# Side-chain edits in a minibinder against Abitram

The target is the protein Abitram from Eremoneura, possibly a single domain of it: MSCDSGDEDSLNQFRFEEEEQIIGQEKVHSITNYYVENFPSSIDRFFTRYYYINTKNHRIATEKNLEVYSVLFHSNRVCLIGLADCHPALNNGIESITFEIGNCNRSLNKVSGKGKKGGMILQEDSTLAIIIDKKSNLYRIPSCIRGKLIEINERLLDLNNINILGKEGDGFIAIVLPKPEHCKKIKEDLLSKQSYEQYKRVNL

The starting binder is a helical miniprotein of 71 residues: SLDYPFLRSAFGRFVYEDTVWQVRELRKEGSSLRLALRIARALLEKFGVFSDEEIDQLIEAAGERVEEEES

Predicted structure:
Amino acid sequence: MSCDSGDEDSLNQFRFEEEEQIIGQEKVHSITNYYVENFPSSIDRFFTRYYYINTKNHRIATEKNLEVYSVLFHSNRVCLIGLADCHPALNNGIESITFEIGNCNRSLNKVSGKGKKGGMILQEDSTLAIIIDKKSNLYRIPSCIRGKLIEINERLLDLNNINILGKEGDGFIAIVLPKPEHCKKIKEDLLSKQSYEQYKRVNL
Amino acid sequence: SLDYPFLRSAFGRFVYEDTVWQVRELRKEGSSLRLALRIARALLEKFGVFSDEEIDQLIEAAGERVEEEES
Repeated sequence: MSCDSGDEDSLNQFRFEEEEQIIGQEKVHSITNYYVENFPSSIDRFFTRYYYINTKNHRIATEKNLEVYSVLFHSNRVCLIGLADCHPALNNGIESITFEIGNCNRSLNKVSGKGKKGGMILQEDSTLAIIIDKKSNLYRIPSCIRGKLIEINERLLDLNNINILGKEGDGFIAIVLPKPEHCKKIKEDLLSKQSYEQYKRVNL
Repeated sequence: SLDYPFLRSAFGRFVYEDTVWQVRELRKEGSSLRLALRIARALLEKFGVFSDEEIDQLIEAAGERVEEEES
């Protein structure tokens, strides 16, 4: 491909190594790889990253192995709750996850078909799930924010899929919808991406 | 149709809207619909968390929507 085509002389830096395939009269092979590598992530476009430290005592934020959770806050208020990348269960390896919490089963919230109107009401410390890591540590996964449980990630009901827990976005544990009037304080109480990266730099 | 099981979940609807957006952007850049849908499929496959059936449903639904918008 010549660097003189299209809008810009700068296209030279995007030279495609391609074997052309024609599918419906279109080039697909190398253009596909280009987009797979360069397309902006859905997380960066639609979510703001917040973090929740599961501790009773915020004064001890410097402790090693803190349980940190990811709260991806969508512009429409939907929040994806998952493990932050420094969570000890990810480092140790995940053995299992269950949505059965004593006499409550969070996975039944979806089965009712009334998840939006009949969804379970959560406080920030409500348990969404229990994770066991490969070192036999048990983690009670908190909701991180108060709101209505919209759904759990049903892929996690199959233990062959638990490796997704480390993937940002798609590895979410549950979706929680806070009330509109609570969103400002929730965001103020959560850890920003910048503060989380600072925490990691100092403590890990 | 809107009866795809994947689209009944909140996450499935989010992924569907994102896929439609990707197809629209590729269409604006001059890609044919077929090429845009092939690229969108490759992006879904890269995630590695979706089944072939879920990907088929997402791509079919996104293609139908973009075709309707352009007609």

The site has three neighboring regions. Target Tyr35, Val36 and Phe39 form a largely hydrophobic surface that meets binder helices 1 and 2. Target Ser42, Arg45, Phe46, Phe47 and His74 face the middle of helix 1. Finally, target Leu80 and Phe172 lie near the charged Glu151, Arg155, Lys167 and Asp170, in a region that receives the beginning of helix 1 and the stretch from the end of helix 2 into helix 3.

Every structure here, and every gain, loss or unchanged outcome, is a computational estimate rather than a measurement. Each variant is made from, and compared with, the best design so far, called the template.

## Variant 1: D18L and E29W

For D18L with E29W, predicted binding to the target is lower. In the template, both residues make polar contacts from helix 1. Asp18 hydrogen-bonds to target Ser42, forms a salt bridge with Arg45 and rests against Phe46, while binder Glu29 hydrogen-bonds to target Tyr35.

The variant cannot be placed reliably on the target. Removing two carboxylates probably costs useful polar interactions, but the effects of the two edits cannot be separated. Neither is kept.

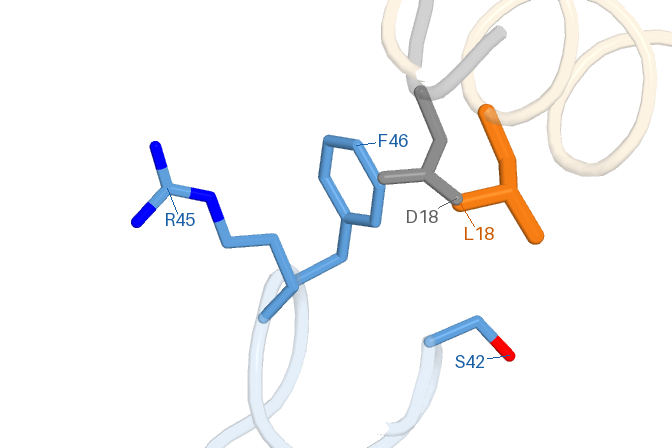
D18L is shown near target Ser42, Arg45 and Phe46, with the old side chain in gray, the new one in orange and target residues in blue. These views use one predicted model apiece and draw its polar contacts as dashes; only those that persist from model to model count as bonds in the text.

## Variant 2: F11R

The F11R mutant looks like a step backward in the prediction. Phe11, on helix 1, nestles against target Leu80, Asp170 and Phe172, and a backbone hydrogen bond links it to Glu151. Arginine might seem a good partner for the acidic residues, but no dependable binding arrangement emerges. This partly hydrophobic spot appears to prefer an aromatic ring to a flexible, charged chain, and Phe11 stays.

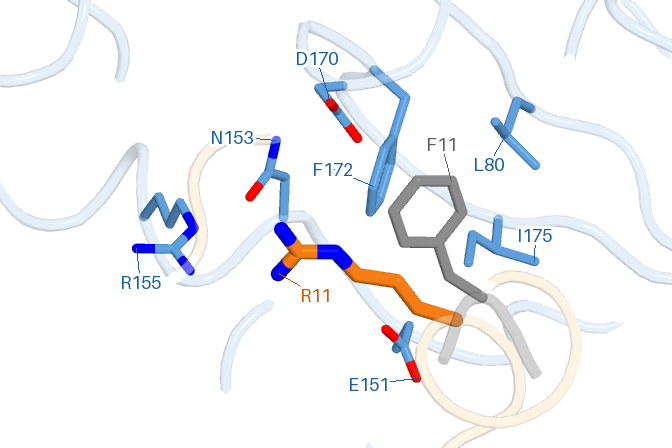
F11R is shown among target residues including Leu80, Glu151, Asp170 and Phe172.

## Variant 3: E54K

Taken alone, E54K may well loosen binding, according to the calculation. Glu54, on helix 3, forms a salt bridge with target Arg155. Lysine reverses the charge and could turn attraction into repulsion, although the modelled complex is too uncertain to show this. The template keeps Glu54.

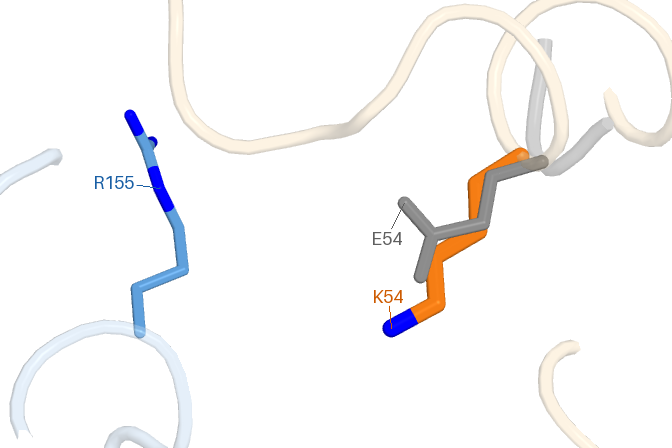
E54K is shown beside target Arg155.

## Variant 4: F11Y and E54W

With F11Y and E54W in place, predicted binding stays about level. Tyr11 preserves the ring's packing, adds contact with target Gly169, and hydrogen-bonds to both the backbone and side chain of target Asp170. Trp54 finds no lasting partner, so the salt bridge to target Arg155 disappears, as does the contact between that arginine and binder Phe50.

A gain at position 11 may offset a loss at 54, or both effects may be small. The template is unchanged.

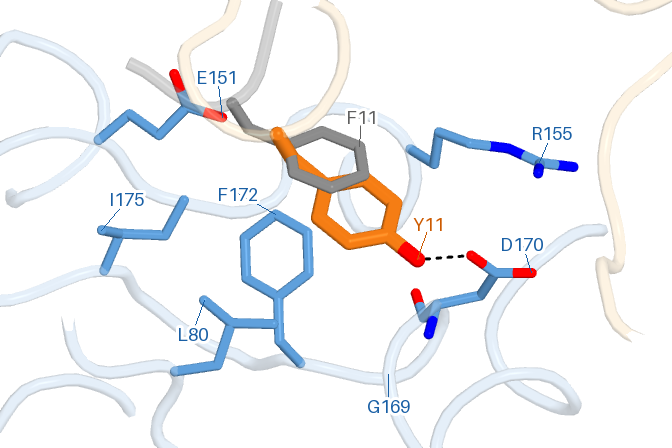
F11Y is shown with target residues including Leu80, Gly169, Asp170 and Phe172.

## Variant 5: D18M and W21Q

Following D18M and W21Q, the complex is predicted to be less stable. Methionine cannot reproduce the charged interaction of Asp18, and glutamine lacks the broad ring that Trp21, one turn along helix 1, lays against target Phe39 and Arg45. Either loss could be responsible, and there is no trustworthy model of the new contacts. Both edits are dropped.

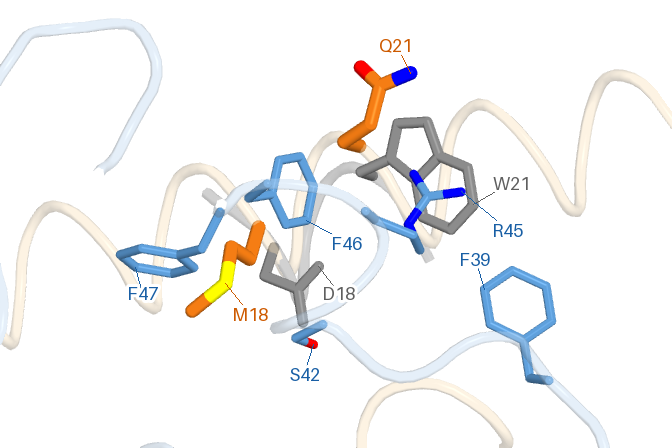
D18M and W21Q are shown with target Phe39, Ser42, Arg45, Phe46 and Phe47.

## Variant 6: F14I

F14I seems to help predicted binding. On helix 1, Phe14 lies against target Phe47 and His74, whereas Ile14 meets target Val78. The smaller, branched side chain may fit this hydrophobic surface more comfortably.

Other contacts adjust as well. Binder Asp18 gains a hydrogen bond to target His74 but loses its salt bridge with Arg45. Binder Val49 gains a backbone hydrogen bond to target Asp170 but leaves Ile164, and binder Trp21 leaves target Phe39. The benefit therefore cannot be traced to one contact. F14I enters the template.

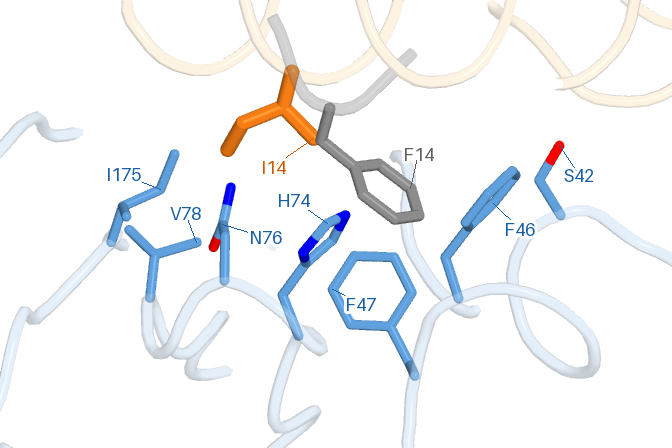
F14I is shown with target residues including Phe47, His74 and Val78.

## Variant 7: F47R

For F47R, predicted binding is much higher. In the current template, binder Phe47 sits at the end of helix 2 against target Ser41, a small polar residue with little to offer an aromatic ring. Arg47 instead forms a salt bridge with target Asp170.

The binder also shifts, bringing its Ile14, Asp18 and Trp21 against target Phe47, Ser42 and Phe39, respectively. The hydrogen bonds gained with F14I lapse, along with the packing of binder Ala10 on target Glu151. Charge pairing and the altered seating plausibly share in the large gain. F47R is carried forward.

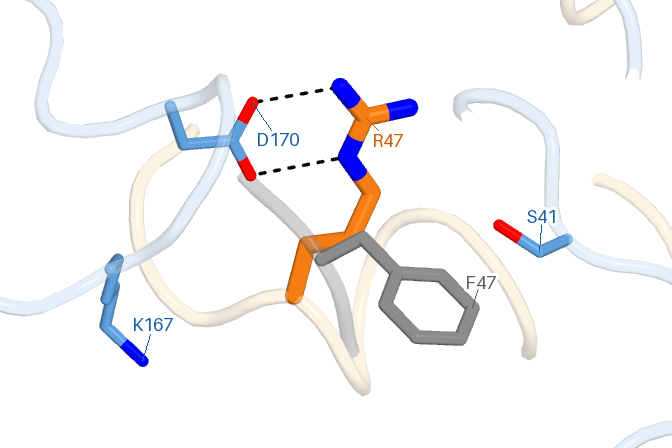
Binder edit F47R is shown with target Ser41, Lys167 and Asp170.

## Variant 8: A42L

In the prediction, the A42L mutant looks much like the template. Ala42, on helix 2, only grazes target Thr32 and Val36. Leucine reaches Val36, but binder Lys46 loses its contact with that same residue, and binder Glu29 loses its hydrogen bond to target Tyr35. The extra bulk seems merely to trade contacts, and Ala42 is retained.

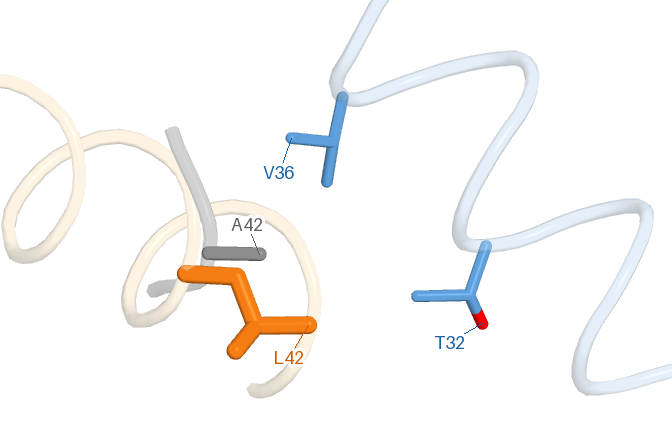
A42L is shown facing target Thr32 and Val36.

## Variant 9: A42W

On its own, A42W may well weaken the modelled binding. Tryptophan presses against target Thr32, and the binder moves. Its Asp18 regains the salt bridge with target Arg45, but its Trp21 leaves target Ser42 and its Glu29 no longer bonds to target Tyr35. Together with A42L, this suggests that leucine can be accommodated while a large ring forces a poorer fit. The edit is discarded.

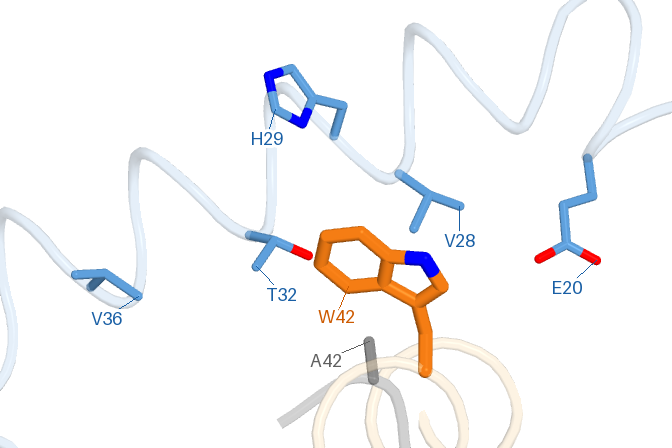
A42W is shown with target Glu20, Val28, His29, Thr32 and Val36.

## Variant 10: D18E and S31L

With D18E and S31L in place, predicted binding rises. Glu18 keeps the negative charge and lies against target Ser42 and Phe46, as Asp18 does. In the loop after helix 1, Ser31 has no persistent target contact, whereas Leu31 settles against target Tyr35. Binder Ile14 meanwhile loses contact with target Phe47.

The added hydrophobic contact is an attractive explanation, but neither edit is tested alone. Both join the template.

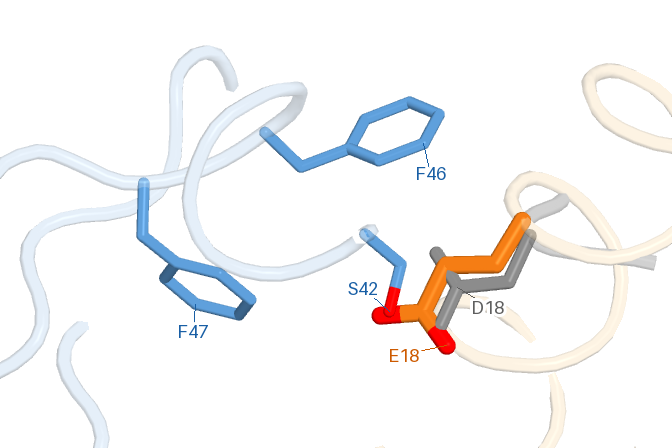
D18E is shown with target Ser42, Phe46 and Phe47.

## Variant 11: S9K

Following S9K, the modelled complex is about equally stable. Ser9, in the loop before helix 1, only brushes target Glu151, while lysine forms a salt bridge with target Glu154. Such pairs often yield little when they must compete with water and restrain a flexible side chain, which may apply here. Ser9 stays.

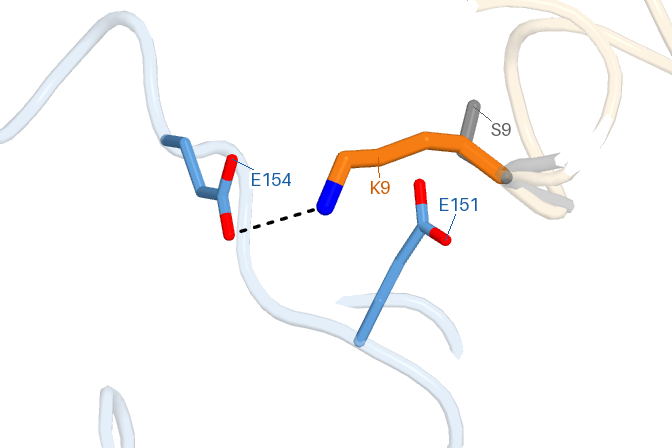
S9K is shown near target Glu151 and Glu154.

## Variant 12: R38K

R38K seems not to matter for predicted binding. Arg38, on helix 2, forms a salt bridge with target Glu20 and leans on Val28. The shorter lysine holds neither contact, while binder Ile14 regains target Phe47. The arginine's contacts may be worth little, or their loss may be compensated. The template retains Arg38.

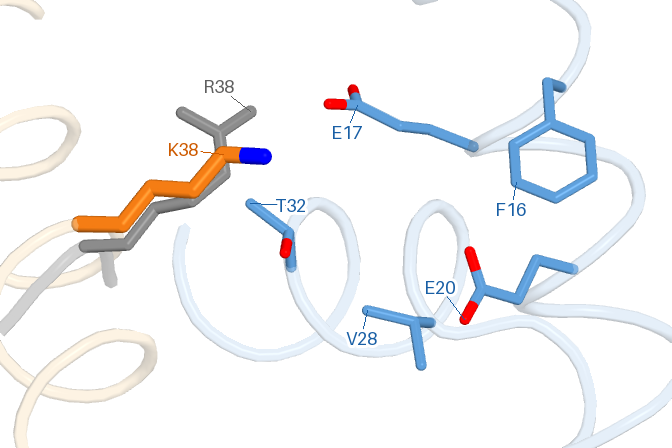
R38K is shown with target Phe16, Glu17, Glu20, Val28 and Thr32.

## Variant 13: F50L

For F50L, computed binding is steady. Phe50, in the loop after helix 2, rests on target Arg155, which leucine scarcely reaches. New contacts may make up the difference: binder Phe11 meets that arginine, binder Gln22 hydrogen-bonds to target Ser42, and binder Val49 touches target Ile164. The edit is not adopted.

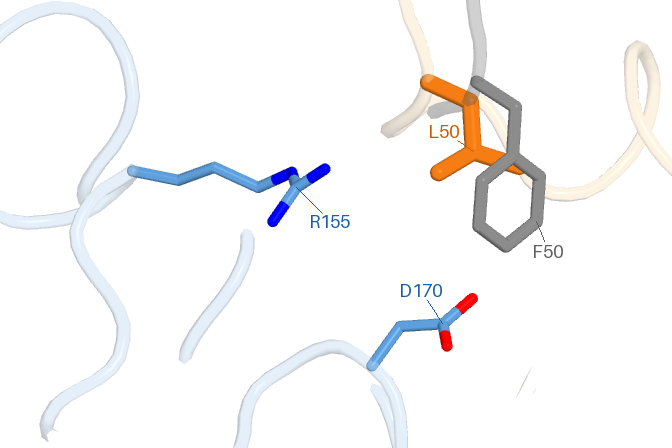
F50L is shown with target Arg155 and Asp170.

## Variant 14: L31F

The L31F mutant looks like an even exchange in the calculation. Phenylalanine maintains the loop's contact with target Tyr35 and extends to target Ile31. Leucine may already supply most of the useful hydrophobic contact here, and it remains in the template.

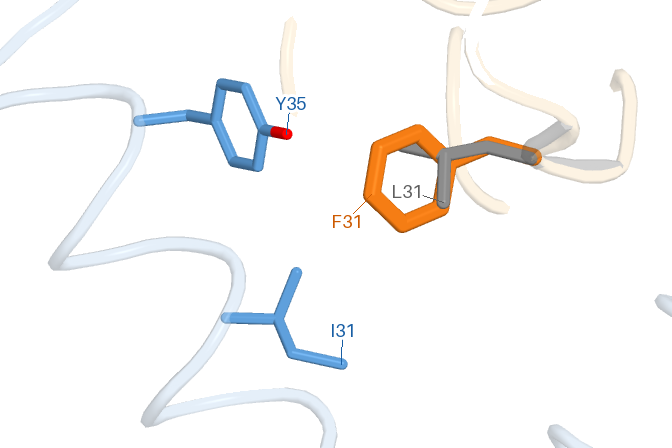
L31F is shown near target Ile31 and Tyr35, with the old binder superimposed on the new pose.

## Variant 15: R41K

Taken alone, R41K may well leave predicted binding where it is. Neither side chain makes a sustained target contact from this helix 2 position, and the charge is conserved, which fits a neutral outcome. Binder Ile14 again picks up target Phe47 without evident benefit. Arg41 is kept.

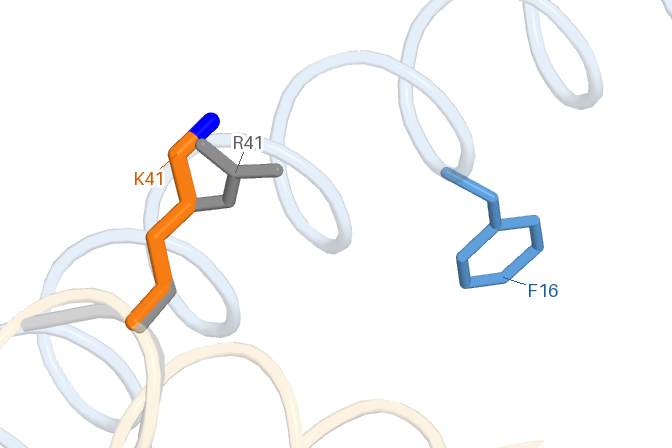
R41K is shown with target Phe16.

## The final design and what the target favors

The best design overall is variant 10, which carries F14I, D18E, S31L and F47R and is predicted to bind far better than the start.

Its sequence is: SLDYPFLRSAFGRIVYEETVWQVRELRKEGLSLRLALRIARALLEKRGVFSDEEIDQLIEAAGERVEEEES

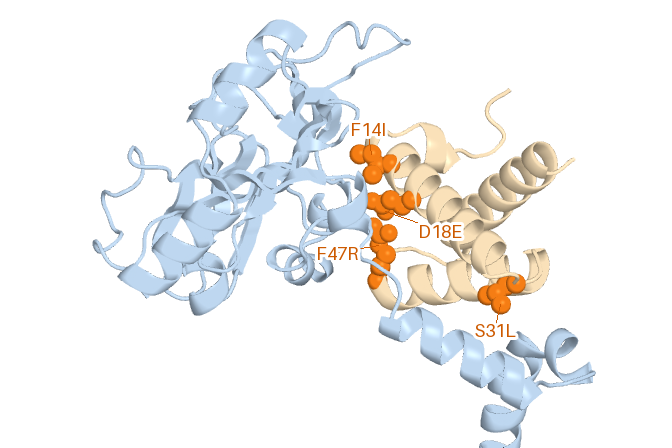
The final complex is shown with the target in pale blue, the binder in pale orange and side chains that differ from the start as orange spheres.

Along binder helix 1, the predictions favor an aromatic ring at position 11, against target Asp170 and Phe172, and isoleucine over phenylalanine at 14. An acidic residue at 18 and tryptophan at 21 cover target Ser42 and Phe46, while a hydrophobic residue at loop position 31 meets target Tyr35. Support for these last three preferences comes mainly from paired edits.

The largest predicted gain comes from arginine at binder position 47, opposite target Asp170. Binder Leu26, Ile39 and Leu43 supply hydrophobic packing, and binder Ala10 and Val49 make backbone hydrogen bonds, although none of these five is varied.

The predictions disfavor arginine at binder position 11, tryptophan at 42, and lysine at 54, where glutamate pairs with target Arg155. They also disfavor the combinations that put a nonpolar residue at 18. An extra contact at 9, 31 or 42 does not by itself improve predicted binding, so each new contact must be weighed against what the rest of the interface gives up.